A phenylalanine on a helix, with a leucine beside it and an aspartate just beyond, marks the site that this antibody Fv is modelled to cover. The target is a TrkA-N domain-containing protein from Lentzea.

Target sequence: MTDHILVIGYGDTGRCAVNAVLAAQPDARLTVLDIDLFAVVEAMANGASAILGDGRDRCALDEAAIDAADRVIVAVPDDLAAFLITRAVRPYNPDAVIVVVIREAENHALFLSSDATSVHIRHPDELT

Starting Fv: VH: EVTLKESGPALVKPTQTLTLTCTFSGFSISTPGVVVGWIRQPPGKALEWLANIFSNDQKAYNPSLKNRLTISKDTSKNQVVLTMTNMDPVDTATYYCARLESRGRLVWGQGTMVTVSS VL: DIQMTQSPSSLSASVGDRVTITCLASEDIYEKLAWYQQKPGKAPKLLIYAYGKLDSGVPSRFSGSGSGTDYTLTISSLQPEDFATYYCQQSLKYPMTFGGGTKVEIK

The predicted pose of the binder on its target:
């Protein structure tokens, strides 16, 4: 069975995550979700499926097939946005592995209530 | 070389529907990551995004205008078409089509002036 | 929608002057900002993307800076061909909104 991996946020962190997935699991179904139209264009040019939308929005999550995702990587640059996205995602997919990458270590405790599977503090090389 | 050209009526009466065609060359809308959009500029005012269409037929509309806008593509003709219903004098503007490139870069058409007047 | 507020709306300057144009976003745009130059009757031309990176062929007298919500375009020594209207644009969030423009006129 082919893994379905959703990456929310295609900035530096999201790009690294996408590149790592493509290298390690070339057969995985990879979808990028980003509110930035040019990020979506870049992700598609890099070989990912990409959806323009807000990771907090039901319609966008449905379009990204959130209910079928095996893994969700939340890689947005704003830690509050990452928390809100994580809270929005979990109700749609109780079983998904949700990995959140945050920028500020002091925000780690915020995610204890978010039902993320794991929270990683941003490190340039950590997603490979 | 990438080029885009807008075509359509120069004059539209209020309540009529505007149809604009973007004909482009140097790329195909079927190429992954290609996005073509429409932007307008009323005389002396700021530019405003209207709509865009992706190579995979995903579409985005400016929420303030979404009930009035329809965007479509015809890959075989290298065309993107914008339809805007219920035109009003405030919609008088120059209308541009553009190809969206990575990192915020746009390749613009020359623009076509549309006047909405009785 | 993210609102972009440009200032000044117009300015008069002489050839050789240093010109500074400011753009304020209504929320953090994470450096996803572009600057465009537009001459009458022409489509806008990209000058700067990613807040501070010059597009190909753009003279080095143009520079961009800023972070968060506050961004600046600087022309270090204004040339005759630089008299135009300048727009900022955020690209964080659709619809990608533009500032109201700054018209740079010859004094």
């Amino acid at each position: 069975m082919t893994d379905h991996i959703l990456v929310i946020g295609y900035g530096d962190t999201g790009r690294c995550a996408v590149n790592a997935v493509l290298a390690a699991q070339p057969d995985a179904r990879l979808t990028v979700l980003d509110i930035d139209l040019f990020a979506v264009v870049e992700a598609m040019a890099n070989g990912a499926s990409a959806i323009l939308g807000d990771g907090r929005d039901r319609c966008a999550l449905d379009e990204a097939a959130i209910d079928a995702a095996d893994r969700v990587i939340v890689a947005v640059p704003d830690d509050l946005a990452a928390f809100l996205i994580t809270r929005a995602v979990r109700p749609y997919n109780p079983d998904a592995v949700i990995v959140v990458v945050i920028r500020e270590a002091e925000n780690h405790a915020l995610f204890l209530s978010s039902d993320a599977t794991s929270v990683h503090i941003r490190h340039p090389d950590e997603l490979t | 070389e990438v080029t885009l050209k807008e075509s359509g009526p120069a004059l539209v009466k209020p309540t009529q529907t505007l149809t604009l065609t973007c004909t482009f060359s140097g790329f195909s809308i079927s190429t992954p990551g290609v996005v073509v959009g429409w932007i307008r500029q009323p005389p002396g005012k700021a530019l405003e995004w209207l709509a865009n269409i992706f190579s995979n037929d995903q579409k985005a509309y400016n929420p303030s205008l979404k009930n009035r806008l329809t965007i479509s593509k015809d890959t075989s003709k290298n065309q993107v078409v914008l339809t805007m219903t219920n035109m009003d004098p405030v919609d008088t503007a120059t209308y541009y089509c553009a190809r969206l490139e990575s990192r915020g870069r746009l390749v613009w058409g020359q623009g076509t002036m549309v006047t909405v007047s009785s | 929608d993210i609102q972009m507020t440009q200032s000044p709306s117009s300015l008069s300057a002489s050839v050789g002057d240093r010109v500074t144009i400011t753009c304020l976003a209504s929320e953090d745009i994470y450096e996803k900002l572009a600057w465009y130059q537009q001459k009458p009757g022409k489509a806008p031309k990209l000058l700067i993307y990613a807040y501070g990176k010059l597009d190909s062929g753009v003279p080095s007298r143009f520079s961009g800076s800023g972070s968060g919500t506050d961004y600046t375009l600087t022309i270090s020594s204004l040339q005759p061909e630089d008299f135009a209207t300048y727009y900022c644009q955020q690209s964080l969030k659709y619809p990608m909104t533009f500032g109201g423009g700054t018209k740079v006129e010859i004094k």

Every structure and outcome here is a computed prediction, untested by experiment. Binder residues carry HC or LC for heavy or light chain, and numbering is sequential along each chain. At the start, both CDR3 loops gather around target L37 and F38, HC CDR2 meets the target's A50–L52 strand, and LC K32 pairs with target D36.

## Round 1: HC F54L

HC F54 lies against target L37, V40, M44 and L52. What happens when its ring gives way to leucine?

The design ranks higher, and the mutation stays. The leucine keeps only target L37, while nearby contacts rearrange. A smaller hydrophobic side chain may let the loop settle more comfortably.

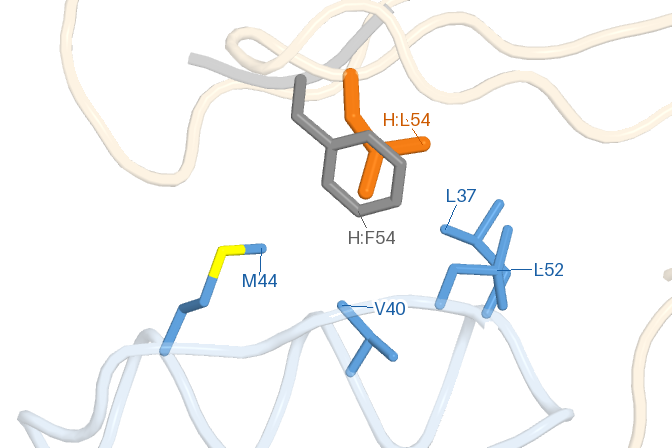
HC F54L near target L37, V40, M44 and L52, with the old side chain gray, the new one orange and target residues blue. Dashes in these pictures mark polar contacts in a single prediction; the text follows the consensus of the predictions, so the two can differ.

## Round 2: HC L106E

HC L106, in CDR3, now has no stable contact with the target. Does a negative charge matter here?

The ranking hardly moves, so leucine remains. Glutamate makes no stable contact either, which probably explains the indifference, although contacts shift elsewhere.

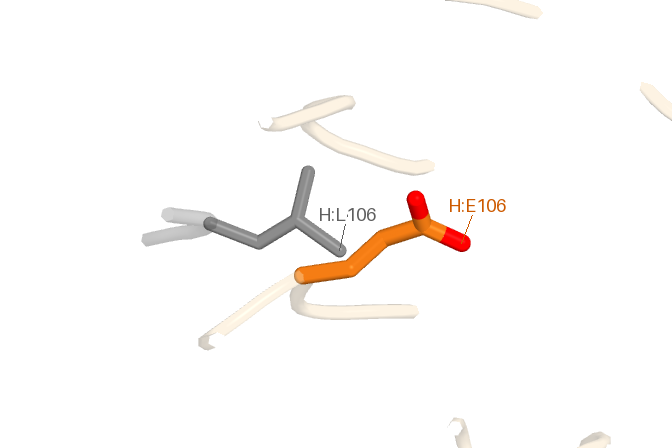
HC L106E, with no target residue near enough to draw.

## Round 3: HC V35A + HC G104R + LC M96L

HC V35 rests on target L37 and V41, HC G104 grazes F38 and E42, and LC M96 meets F38. What follows from changing all three?

The set is predicted to strengthen binding and is carried forward. HC R104 forms a salt bridge to target D36 and lies against F38. LC L96 reaches target L37 and F38, while HC A35 only skims V41. Arginine plausibly suits an acid beside an aromatic ring, but its share cannot be separated.

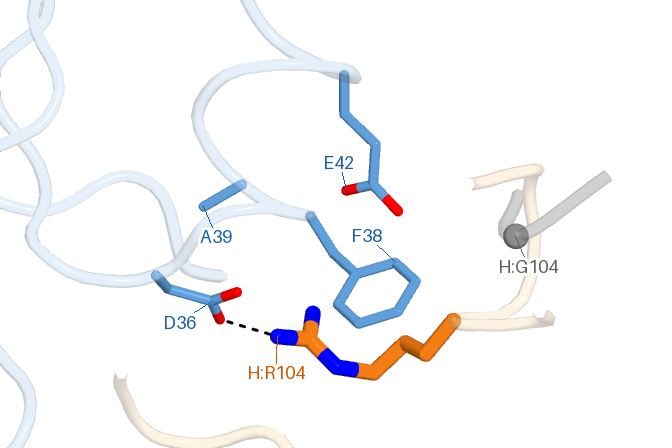
HC G104R with target D36, F38, A39 and E42.

## Round 4: HC Q58Y + LC S91Y + LC L92D

HC Q58 hydrogen-bonds to the target backbone at A50 and L52 and touches I51. LC S91 meets target F38, and LC L92 brushes I35 and D36. How do two tyrosines and an aspartate fare?

They rank far lower than the best design so far and are dropped. No reliable pose emerges, so lost strand bonds, crowding at target F38 and repulsion from D36 are only possibilities.

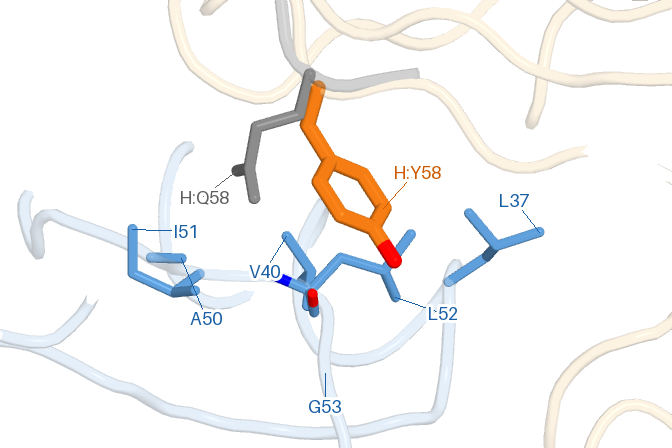
HC Q58Y overlaid on the earlier design's pose, near target L37, V40 and A50–G53.

## Round 5: HC G33N + HC L100P + HC E101R

HC G33 skims target V41, M44 and A45. In CDR3, HC L100 presses on target L37 and F38, and HC E101 grazes F38. Which way does this trio move the prediction?

It is predicted to weaken binding greatly and is set aside. HC N33 gains contact with target M44 and A45, and HC P100 keeps the leucine's partners. However, HC CDR2 loses contacts, including a backbone bond to target A50, and LC K93 nears the like-charged target R56. Proline may distort its loop, though it is not tested alone.

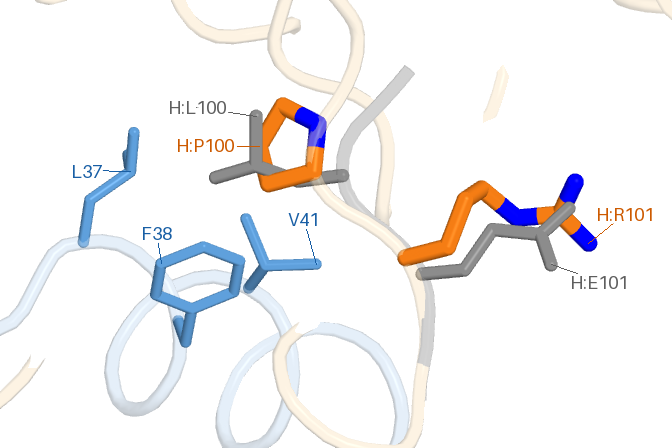
HC L100P + HC E101R with target L37, F38 and V41.

## Round 6: LC S91T

LC S91 sits against target F38. Does one extra methyl group register?

It does: the design ranks lower, and serine stays. Threonine still meets target F38, but other binder residues lose contacts with target I35, L37 and V40. In these surroundings, the branch may nudge its neighbours out of place.

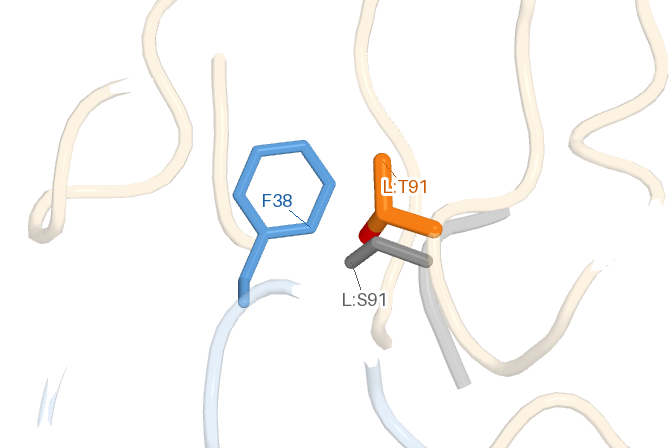
LC S91T beside target F38.

## Round 7: HC L100Y + HC E101G + LC S91T + LC Y94L

HC L100 covers target L37 and F38, HC E101 brushes F38, LC S91 meets that same ring, and LC Y94 spans target I35, L37 and L52. What does threonine do in this company?

The combination ranks higher and becomes the best design so far. HC Y100 holds target L37 and F38, LC T91 stays on F38, and HC G101 and LC L94 touch only lightly. Moving aromatic bulk between the loops may accommodate threonine, or the other mutations may simply outweigh its cost.

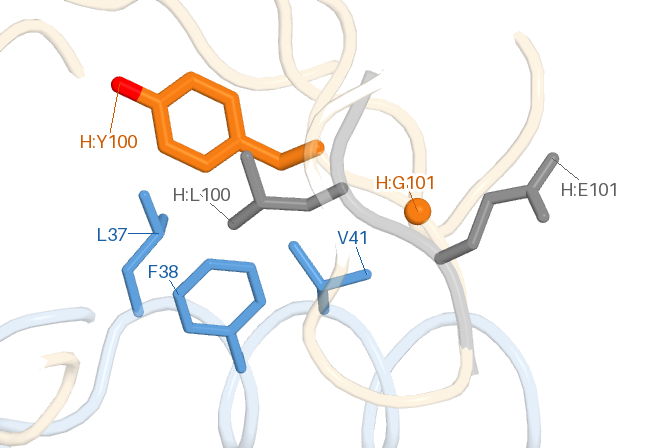
HC L100Y + HC E101G with target L37, F38 and V41.

## Round 8: HC G33R + HC N52R + HC L54G + LC Y30F

HC G33 skims target V41, M44 and A45, HC N52 grazes L37, HC L54 rests on L37 and M44, and LC Y30 meets D78. What comes of two arginines, a glycine and a phenylalanine?

The variant ranks far lower, has no dependable pose and is discarded. Bulky charges near a hydrophobic patch and the loss of leucine packing are both plausible causes.

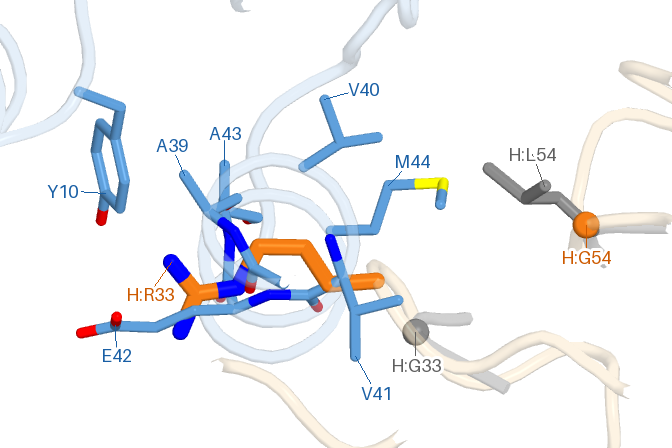
HC G33R + HC L54G overlaid on the earlier design's pose, with target Y10 and F38–M44.

## Round 9: HC S55R + LC K32I + LC T91I

HC S55 brushes target M44, LC K32 forms a salt bridge with D36, and LC T91 touches F38. How does the site take an arginine and two isoleucines?

Predicted binding weakens sharply, and none is kept. The model cannot place this binder with confidence. Losing a charged partner for target D36 is a reasonable suspect, but the other mutations could contribute.

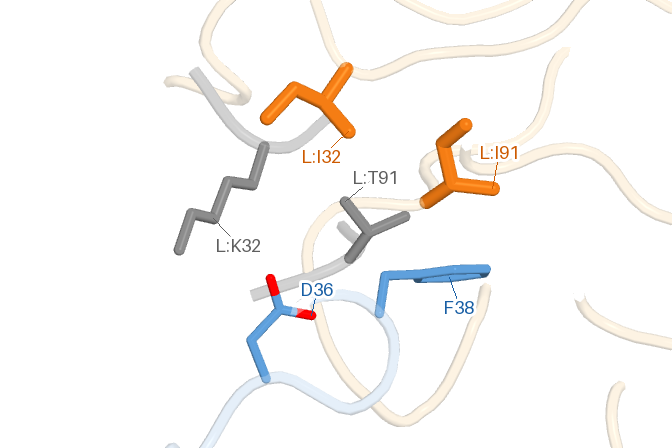
LC T91I + LC K32I with target D36 and F38.

## Round 10: HC A60N

HC A60, in CDR2, makes no lasting target contact. What does a longer, polar side chain bring?

It ranks lower, so alanine remains. Asparagine just reaches target L52, while HC P32 loses its contact with target M44. These small shifts do not clearly explain the result.

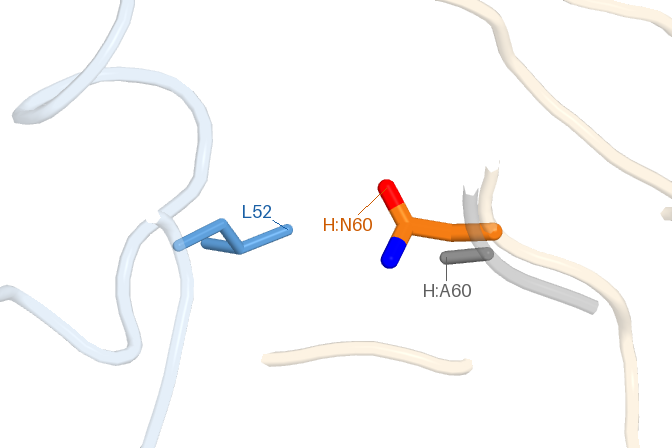
HC A60N near target L52.

## Round 11: HC P32A + HC R104N + LC L94F

HC P32 lies on target M44, HC R104 pairs with D36 and leans on F38, and LC L94 skims I35, L37 and L52. What if the first two shrink and the third grows?

This ranks far lower and is left behind. HC A32 keeps target M44, and LC F94 settles against L37 and L52. HC N104 retains target F38 but loses the salt bridge. Arginine's charge or reach may matter, though the change is not isolated.

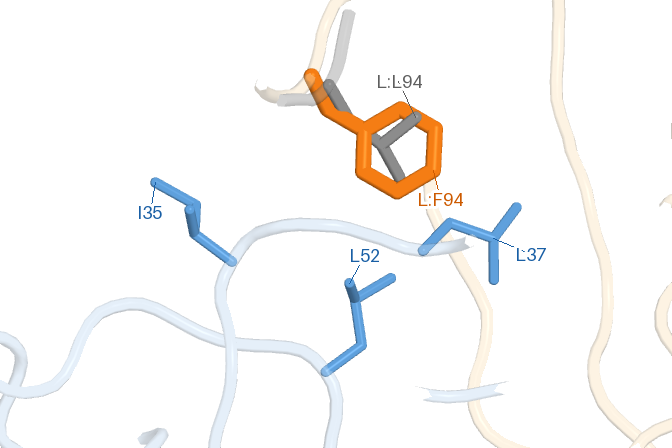
LC L94F with target I35, L37 and L52.

## Round 12: HC P32L + HC Y100W + LC Y30K + LC T91E

HC P32 touches target M44, HC Y100 covers L37 and F38, LC Y30 meets D78, and LC T91 meets F38. Where do more bulk and new charges lead?

The ranking is essentially level, and the set is not adopted. LC K30 gains a salt bridge to target D78, HC W100 and LC E91 keep their predecessors' contacts, and HC L32 only grazes target M44 and A45. Gains and losses may cancel.

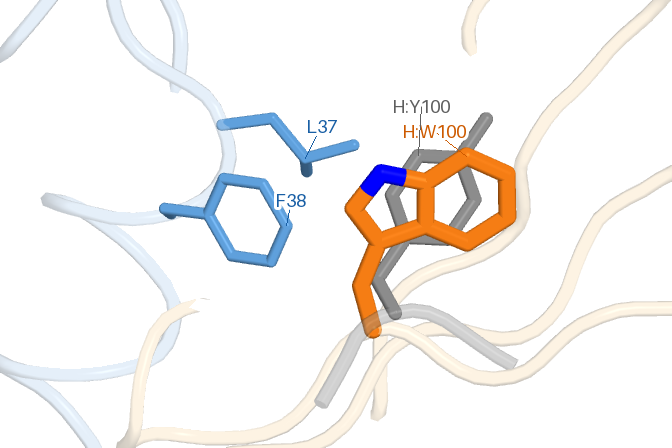
HC Y100W with target L37 and F38.

## Round 13: HC S102A

HC S102 sits in CDR3 without a stable target contact. Does its hydroxyl count?

Predicted binding is about unchanged, and serine stays. Alanine also remains clear of the target, suggesting that this side chain contributes little.

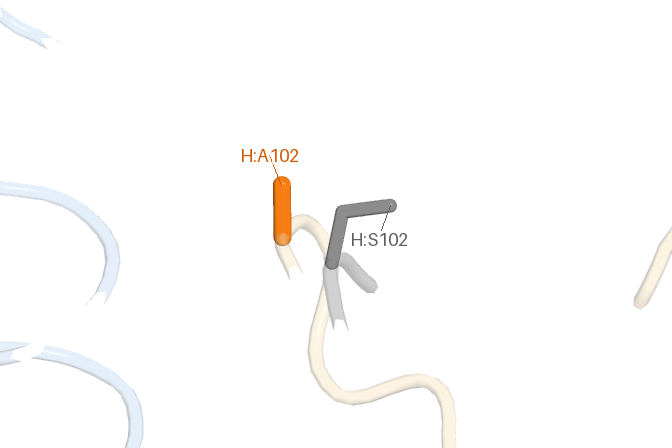
HC S102A, with no target residue close enough to show.

## Round 14: HC R105K + HC L106E + LC E31D

HC R105 and HC L106 only brush target F38, and LC E31 has no lasting contact. What do mutations at this fringe do?

Together they rank higher and are kept. None of the new side chains holds the target steadily, but HC R103 gains a backbone hydrogen bond to target E42, while HC R104 loses its bridge to target D36. The benefit may come indirectly through loop shape. HC L106E alone made little difference earlier, so its partners or its changed surroundings probably matter.

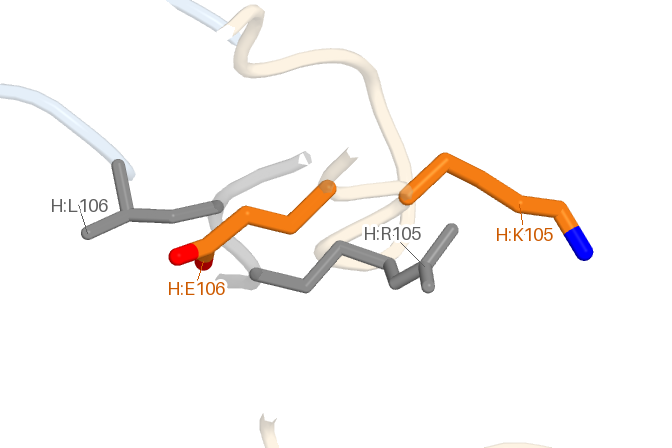
HC L106E + HC R105K, with the old binder overlaid on the new pose and no target residue near enough to draw.

## Round 15: HC P32A + HC L54H + HC S55T

HC P32 rests on target M44, HC S55 grazes it, and HC L54 now spans target L37, V40, M44 and L52. How does this patch respond?

The set is predicted to weaken binding greatly and is not kept. HC H54 retains only target L37 and M44, while HC A32, HC T55 and HC N56 loosen or lose their contact with M44. Polar histidine may suit this greasy surface poorly, although all three mutations could share the cost.

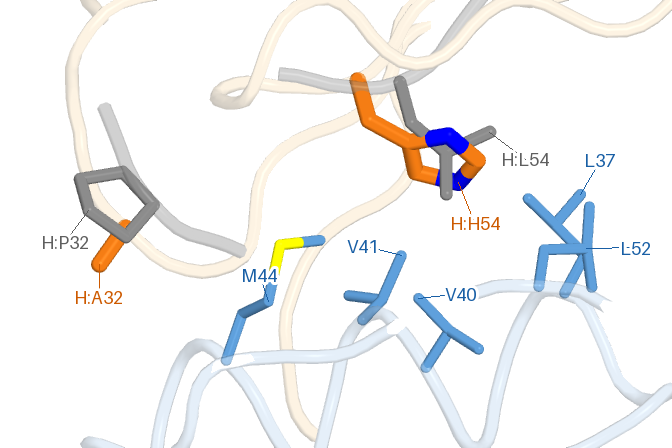
HC L54H + HC P32A with target L37, V40, V41, M44 and L52.

## What this target wants

The overall best design comes from round 14 and carries the mutations of rounds 1, 3, 7 and 14. It ranks far higher than the start, with a confidently predicted interface.

Final Fv: VH: EVTLKESGPALVKPTQTLTLTCTFSGFSISTPGVAVGWIRQPPGKALEWLANILSNDQKAYNPSLKNRLTISKDTSKNQVVLTMTNMDPVDTATYYCARYGSRRKEVWGQGTMVTVSS VL: DIQMTQSPSSLSASVGDRVTITCLASEDIYDKLAWYQQKPGKAPKLLIYAYGKLDSGVPSRFSGSGSGTDYTLTISSLQPEDFATYYCQQTLKLPLTFGGGTKVEIK

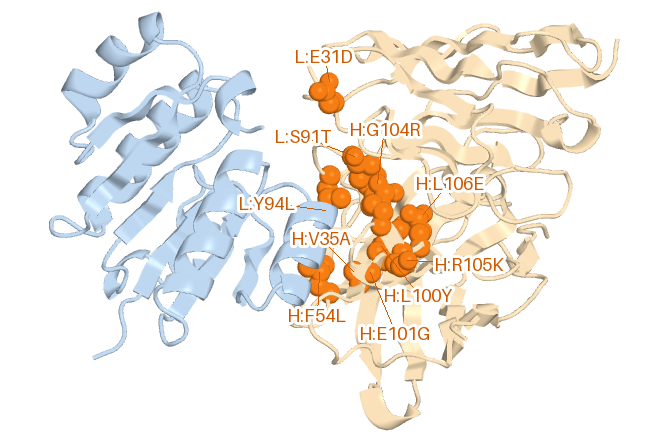
The final complex, with the target pale blue, the binder pale orange and side chains that differ from the start as orange spheres.

The predictions favor close packing around target L37 and F38. An aromatic residue at HC 100 covers both, while LC L96, LC T91 and HC R104 surround the ring. The preference at LC 91 depends on context, since threonine alone ranks lower. At HC 54, facing target L37, V40, M44 and L52, leucine is favored over phenylalanine, with HC P32 also covering M44.

Around this core, the favored design keeps polar partners: the amides of HC N56 and HC Q58 for the target backbone at A50 and L52, and LC K32 for target D36. LC Y30 rests on target P77 and D78. The salt bridge from HC R104 appears dispensable, even though the arginine stays.

The predictions disfavor asparagine at HC 60, along with combinations that replace HC Q58, HC R104 or LC K32, put glycine or histidine at HC 54, or place proline at HC 100. Those combinations warn against the sets as a whole and leave the cost of each member uncertain.